Biochemist: How does a binder cover a greasy patch while accommodating the charges around it? This site, on a PadR family transcriptional regulator from a Candidatus Woesearchaeota archaeon, mixes leucines and phenylalanines with arginines and glutamate.

The target is: MDGCLKLAVLKRLSRKPLAGYGLMQAIAEETGWKPSPGSMYPLLNTLVKENLATVKEEGRRRIYTITKDGSAALQELLGQNRAVFERLAGQLRVCSPNHPADDDMRLIGERLSKGEAPFGWLTHDVLETRRLVLQVAGKKASEADKRLIRRAFAQLISTLRRAA

The starting minibinder is: KSLGEQLQEDLEKKIKKLKKKAKKVKKAKEEHGNDPATLAFRREVLSEAAIVISDIRINAAQLPLKVVQRYADDMDEILALLA

Backbone model:
Amino acid sequence: MDGCLKLAVLKRLSRKPLAGYGLMQAIAEETGWKPSPGSMYPLLNTLVKENLATVKEEGRRRIYTITKDGSAALQELLGQNRAVFERLAGQLRVCSPNHPADDDMRLIGERLSKGEAPFGWLTHDVLETRRLVLQVAGKKASEADKRLIRRAFAQLISTLRRAA
Amino acid sequence: KSLGEQLQEDLEKKIKKLKKKAKKVKKAKEEHGNDPATLAFRREVLSEAAIVISDIRINAAQLPLKVVQRYADDMDEILALLA
Repeated sequence: MDGCLKLAVLKRLSRKPLAGYGLMQAIAEETGWKPSPGSMYPLLNTLVKENLATVKEEGRRRIYTITKDGSAALQELLGQNRAVFERLAGQLRVCSPNHPADDDMRLIGERLSKGEAPFGWLTHDVLETRRLVLQVAGKKASEADKRLIRRAFAQLISTLRRAA
Repeated sequence: KSLGEQLQEDLEKKIKKLKKKAKKVKKAKEEHGNDPATLAFRREVLSEAAIVISDIRINAAQLPLKVVQRYADDMDEILALLA
């Protein structure tokens, strides 16, 4: 939570100064998940206390601006992020030395190395759906449940085809 | 629970089960050497490890970096048991 949100916040502040709920909105638009004020504002206070960001009152809003130390911290987090993904890729090669890289997994890996959401604004929904599908697929389901789930997927697929 | 908390619980359960299997592979190698059954068991557990590593990668955006780093440590341990 802290490391994931910290990267997301510093990355957006490196683009421009933002208010706290502007950050929450920007992250929600990019990932599909909106951080709560209960997690966002303690993080922002910590960033200011550690001199990674400054805060300025502009009317009713507090505007946060990244510092040089904040930019350095962002670069370190991006480096750590890249390093762990390279490590995981190496471990995968040990397990499956003859398996060619999937184009989709390579694209996902590139986005993750940059600290980006792998499915953009769909990321939260895709990851939650994948988790639930795996749970459902591991259980016996009634025929009524199977029909309901298949119908929901058919509707989703139809919608995605129109938006594509 | 949040999606990140659910993913952590799911992944930690899978890693725990996988580590137990890796220990069984190591024990089987110590007791039976590289007989065909032991090699087949090792290949099966390596295949399962690949799935778990792929799960860690695809879900990493929803996990704290320290958690992902710890899971990578766990996978190094598991792969060492399977060596």

Structural biologist: It meets the site with three helices and a loop. The structures and binding effects here may be plausible, but all are computed rather than measured. Each mutant is compared with the parent, the best design so far.

Biochemist: What does p.Arg57Asn/p.Ala72Met/p.Asp76Tyr do to the binder?

Structural biologist: It ranks far lower, with no reliable placement on the target. In the parent, Arg57 lies against target Phe85 and Leu88, while Ala72 and Asp76 make polar contacts with target Arg87 and Gln91. Tyrosine cannot keep Asp76's salt bridge, but no substitution can be blamed individually.

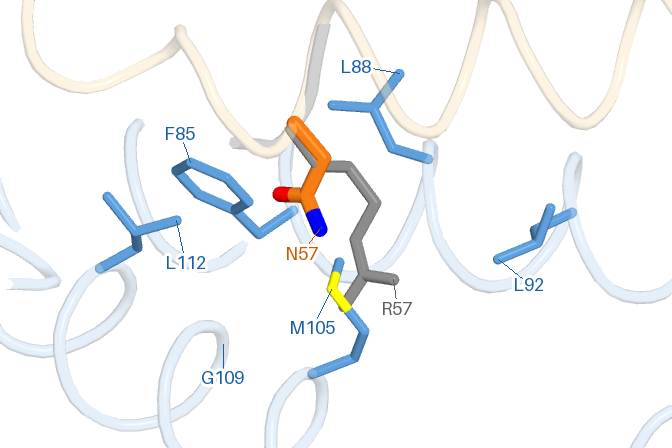
The p.Arg57Asn substitution, overlaid on the parent's pose, with the old side chain gray, the new one orange and target residues, including Phe85 and Leu88, blue. Throughout, dashed lines are the polar contacts of just the one model drawn; the text goes by what most predictions agree on, which may be fewer bonds.

Biochemist: And p.Arg57Asp alone?

Structural biologist: It is predicted to weaken binding greatly, and again no convincing complex emerges. Arginine's long carbon stem probably suits target Phe85 and Leu88, whereas aspartate would press a charge against them.

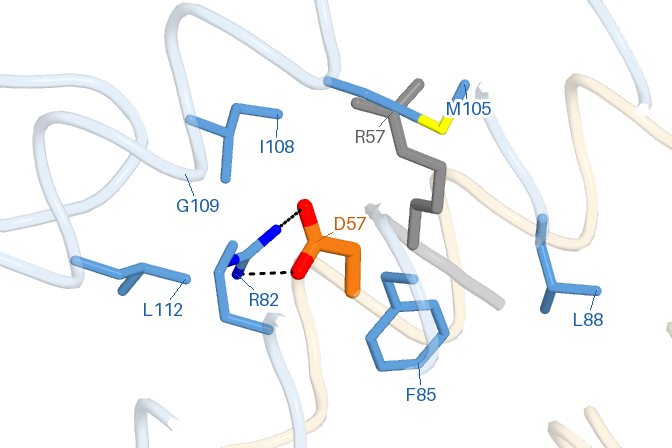
Binder p.Arg57Asp near target Phe85, Leu88 and Met105.

Biochemist: What about p.Leu3Asn, in the first helix?

Structural biologist: The ranking hardly moves, so the parent stays. Leucine's contacts with target His124 and Glu128 disappear, as does binder Gln6's packing against target Arg131, suggesting that these are dispensable here.

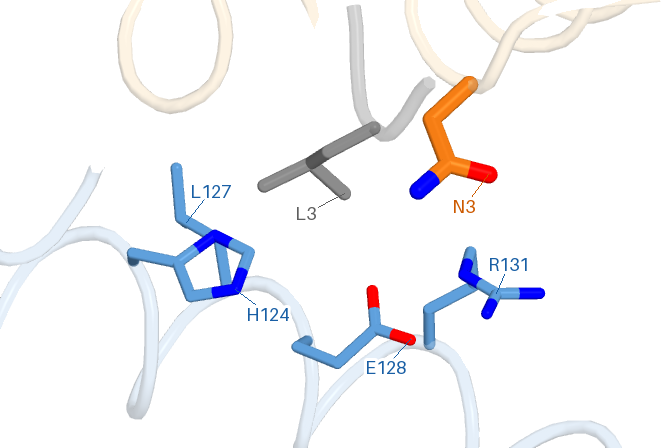
Binder p.Leu3Asn near target His124, Leu127 and Glu128.

Biochemist: How does p.Gln62Met fare?

Structural biologist: It ranks higher and becomes the parent. In the loop after the second helix, glutamine touches target Leu127, while methionine also reaches target Trp33 and His124. A flexible nonpolar chain probably fits those rings better than an amide.

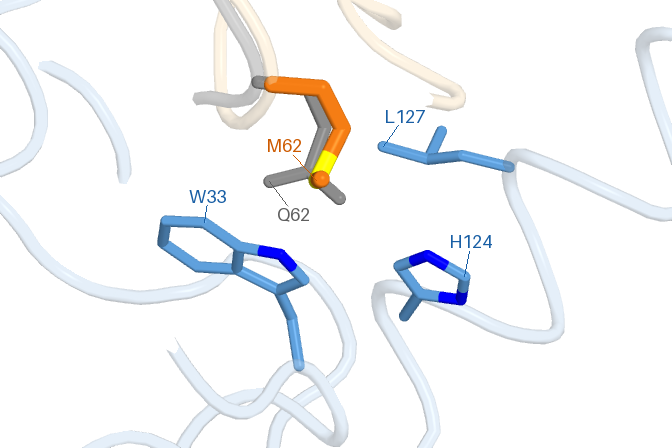
Binder p.Gln62Met with target Trp33, His124 and Leu127.

Biochemist: What happens with p.Leu7Asp?

Structural biologist: It is predicted to be harmful. Leucine rests against target Arg131, but aspartate finds no lasting partner despite its complementary charge. That arginine also loses its hydrogen bond to binder Gln6 and salt bridge to binder Asp10, so leucine may hold it in position.

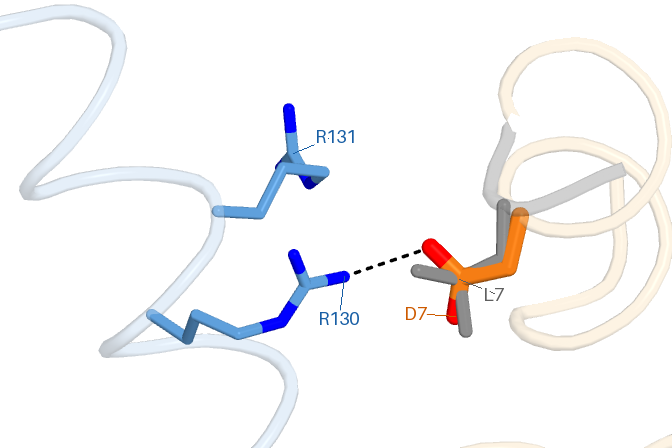
Binder p.Leu7Asp near target Arg130 and Arg131.

Biochemist: And p.Leu7Ala/p.Ala49Leu/p.Ala72Lys?

Structural biologist: This mutant ranks much lower, and its binding mode is uncertain. It shortens the leucine beside target Arg131, adds bulk near target Cys95, and puts a positive charge where Ala72 has backbone hydrogen bonds with target Arg87 and Gln91. Any of these could contribute.

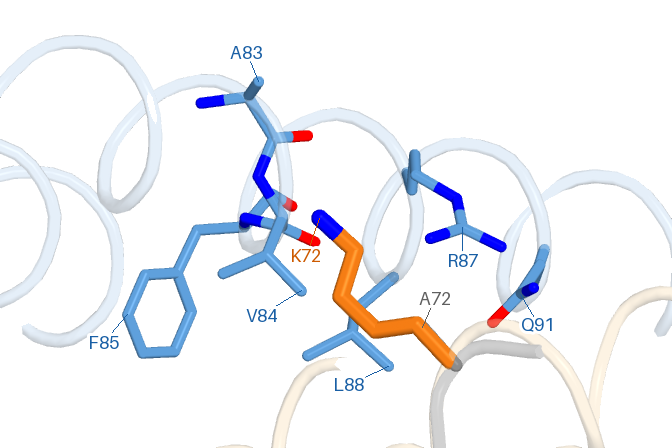
Binder p.Ala72Lys, overlaid on the parent's pose, near target Arg87, Leu88 and Gln91.

Biochemist: What does p.Ile58Lys do in the second helix?

Structural biologist: It is predicted to weaken binding. Isoleucine nestles among target Ile108, Phe119 and Arg130. Lysine instead meets target Met105 and brings its charge near that arginine, so repulsion probably compounds the altered packing.

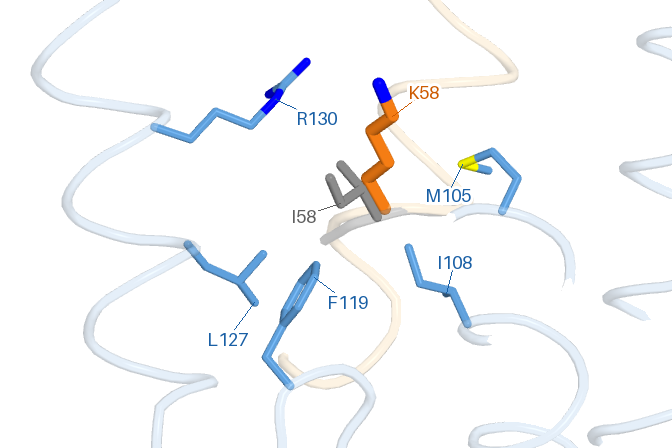
Binder p.Ile58Lys with target Met105, Ile108, Phe119 and Arg130.

Biochemist: And p.Ala49Arg, in the same helix?

Structural biologist: It ranks lower. Alanine only grazes target Cys95, whereas arginine hydrogen-bonds to the backbone of target Gln91. Although contacts appear elsewhere, binder Leu79 loses its hold on target Gln91 and Cys95, which may outweigh the gains.

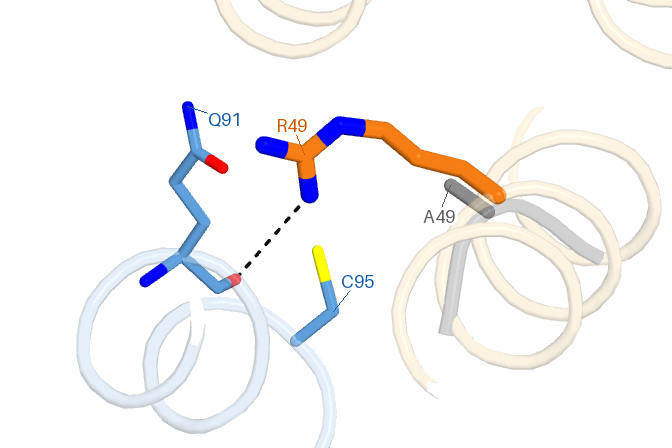
Binder p.Ala49Arg beside target Gln91 and Cys95.

Biochemist: How about p.Gln6Glu?

Structural biologist: It is predicted to be harmless but no better, and is not kept. A salt bridge replaces the hydrogen bond to target Arg131, but nearby target Glu128 may repel the new carboxylate enough to cancel any benefit.

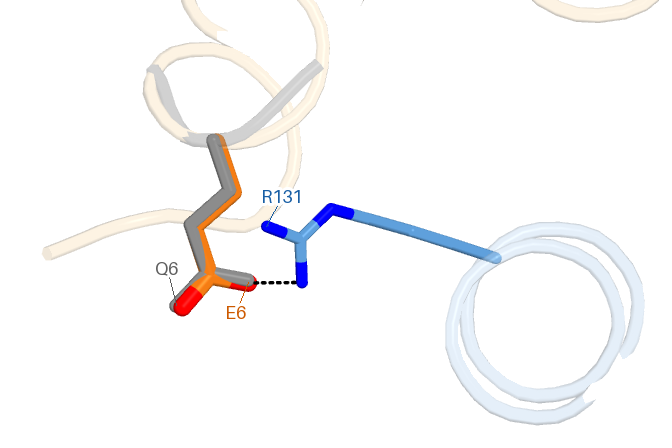
Binder p.Gln6Glu beside target Arg131.

Biochemist: What comes of p.Ala61Val/p.Leu65Ala/p.Leu79Ser?

Structural biologist: Together they are predicted to be very harmful. In the loop, Val61 keeps alanine's contact with target Pro118 and adds target Leu112. In the third helix, Ala65 gives up target Gln80 and Asn81, and Ser79 only brushes the patch of target Gln91, Val94 and Cys95 that leucine covers. Losing both leucines is a plausible cause, though no substitution is isolated.

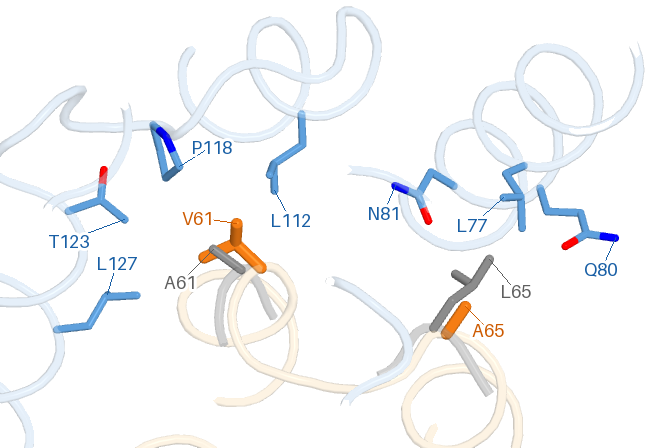
Binder p.Ala61Val/p.Leu65Ala near target Gln80, Asn81, Leu112 and Pro118.

Biochemist: And p.Gln6Leu?

Structural biologist: It is predicted to strengthen binding and is carried forward. Leucine loses the hydrogen bond to target Arg131 but still lies against it. Covering the arginine's carbon stem may be worth more than a bond that water can replace.

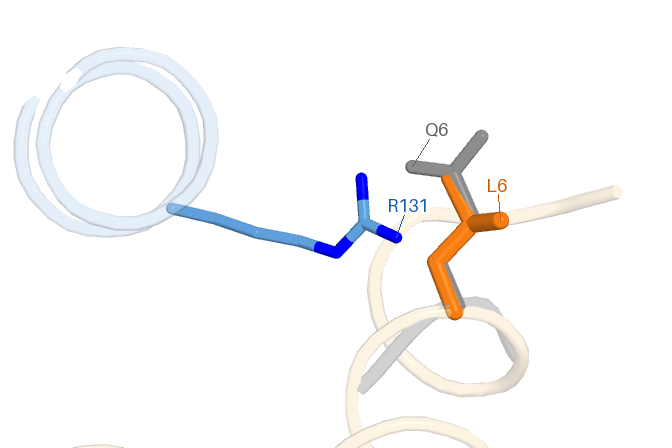
Binder p.Gln6Leu beside target Arg131.

Biochemist: What about p.Glu12Asp?

Structural biologist: It ranks about level, and the parent stands. Neither acid makes a persistent target contact from this first-helix position, and the charge is unchanged.

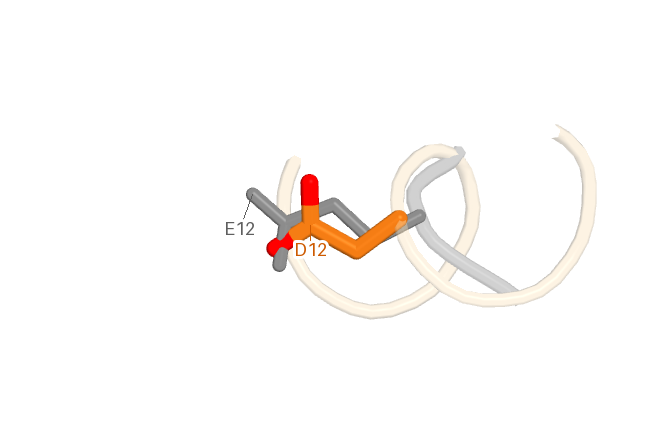
Binder p.Glu12Asp, with no target residue near enough to draw.

Biochemist: How does p.Leu6Met compare?

Structural biologist: Predicted binding is essentially unchanged, so leucine stays. Methionine also leans on target Arg131, consistent with either nonpolar chain serving. Binder Pro64 loses contact with target Met1 at no apparent cost.

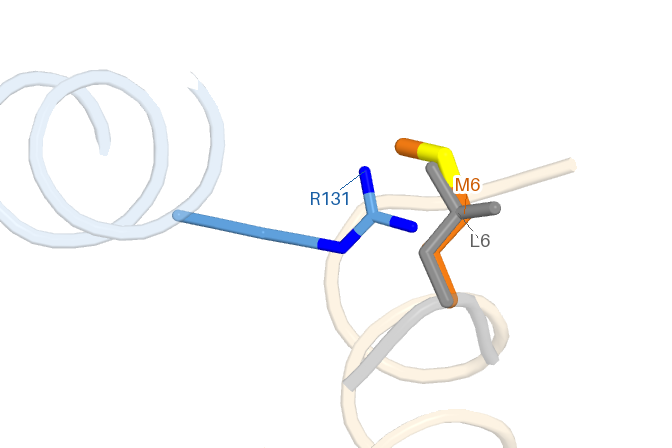
Binder p.Leu6Met beside target Arg131.

Biochemist: And p.Leu3Glu?

Structural biologist: That mutant ranks lower. Leucine's contacts with target His124, Leu127 and Glu128 give way to a negative charge near that glutamate, and binder Leu6, Leu7 and Asp10 all lose contacts with target Arg131. Since neutral asparagine is tolerated in an earlier parent, repulsion seems a likelier cause than the missing leucine.

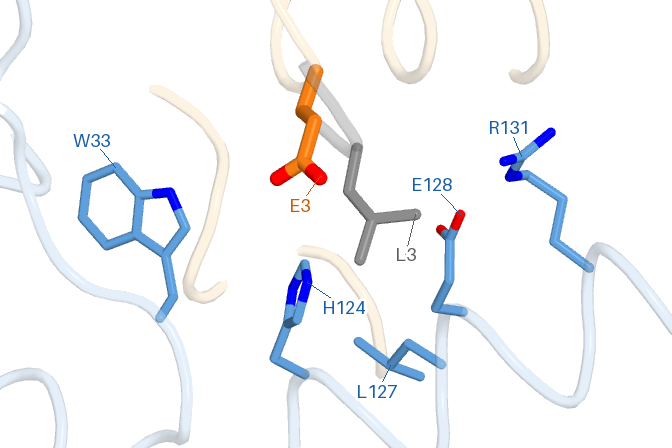
Binder p.Leu3Glu near target His124, Leu127, Glu128 and Arg131.

Biochemist: What does p.Leu46Ile/p.Ser54Lys/p.Arg57Met do?

Structural biologist: This second-helix combination is predicted to be helpful and is kept. Ile46 retains the contact with target Cys95. Serine only skims target Leu92, but Lys54 lies against it and target Met105. Met57 keeps target Leu88 and also reaches that methionine. Binder Ile58 trades target Ile108 and Phe119 for target Met105 and Arg130. Better coverage of the methionine may explain the gain, but the credit belongs to the set.

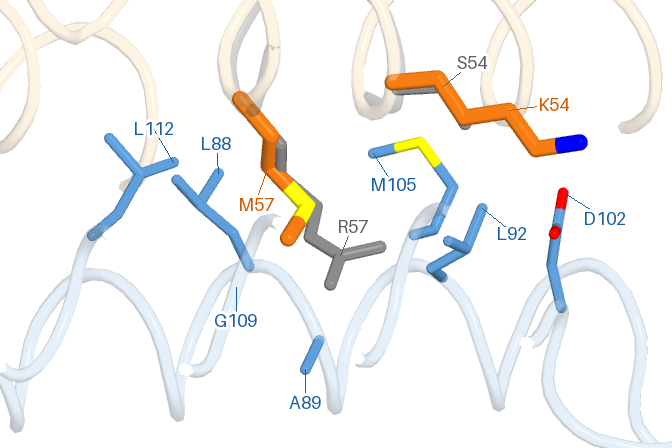
Binder p.Ser54Lys/p.Arg57Met near target Leu88, Leu92 and Met105.

Biochemist: Which design is best overall?

Structural biologist: The one carrying p.Gln6Leu/p.Leu46Ile/p.Ser54Lys/p.Arg57Met/p.Gln62Met, which ranks far higher than the start and has a confidently predicted interface.

Its sequence is: KSLGELLQEDLEKKIKKLKKKAKKVKKAKEEHGNDPATLAFRREVISEAAIVIKDIMINAAMLPLKVVQRYADDMDEILALLA

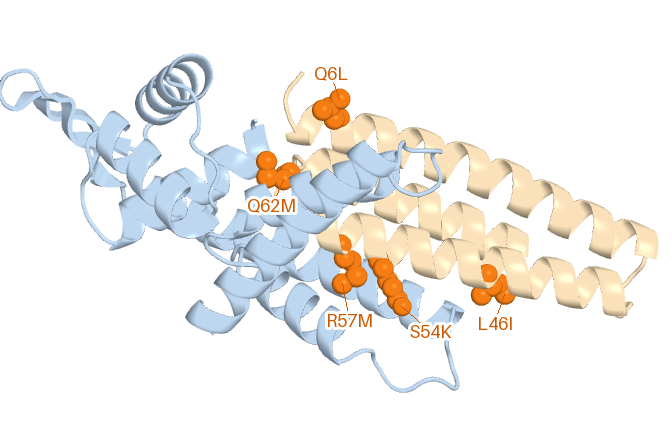
The whole final complex, with the target pale blue, the binder pale orange and side chains that differ from the start as orange spheres.

Biochemist: So what does this target want from a binder?

Structural biologist: The predictions favor a nonpolar core. Binder Ile53, Ile56, Met57 and Ile58, with the stem of Lys54, cover target Leu88, Leu92 and Met105, while binder Met62 reaches target Trp33 and His124. Even target Arg131 appears to prefer greasy neighbors, with leucine or methionine at binder position 6 and leucine at 7, while Asp10 supplies the salt bridge.

The modelled interface also pairs binder Asp55 with target Arg130, and binder Asp73 and Asp76 with target Arg87, though none is tested alone. Keeping binder Leu65, Ala72 and Leu79 looks prudent, on the evidence of combined substitutions. The predictions disfavor glutamate at binder position 3, aspartate at 7 or 57, lysine at 58 and arginine at 49. Here, a new charge or hydrogen bond is not expected to repay the packing it displaces.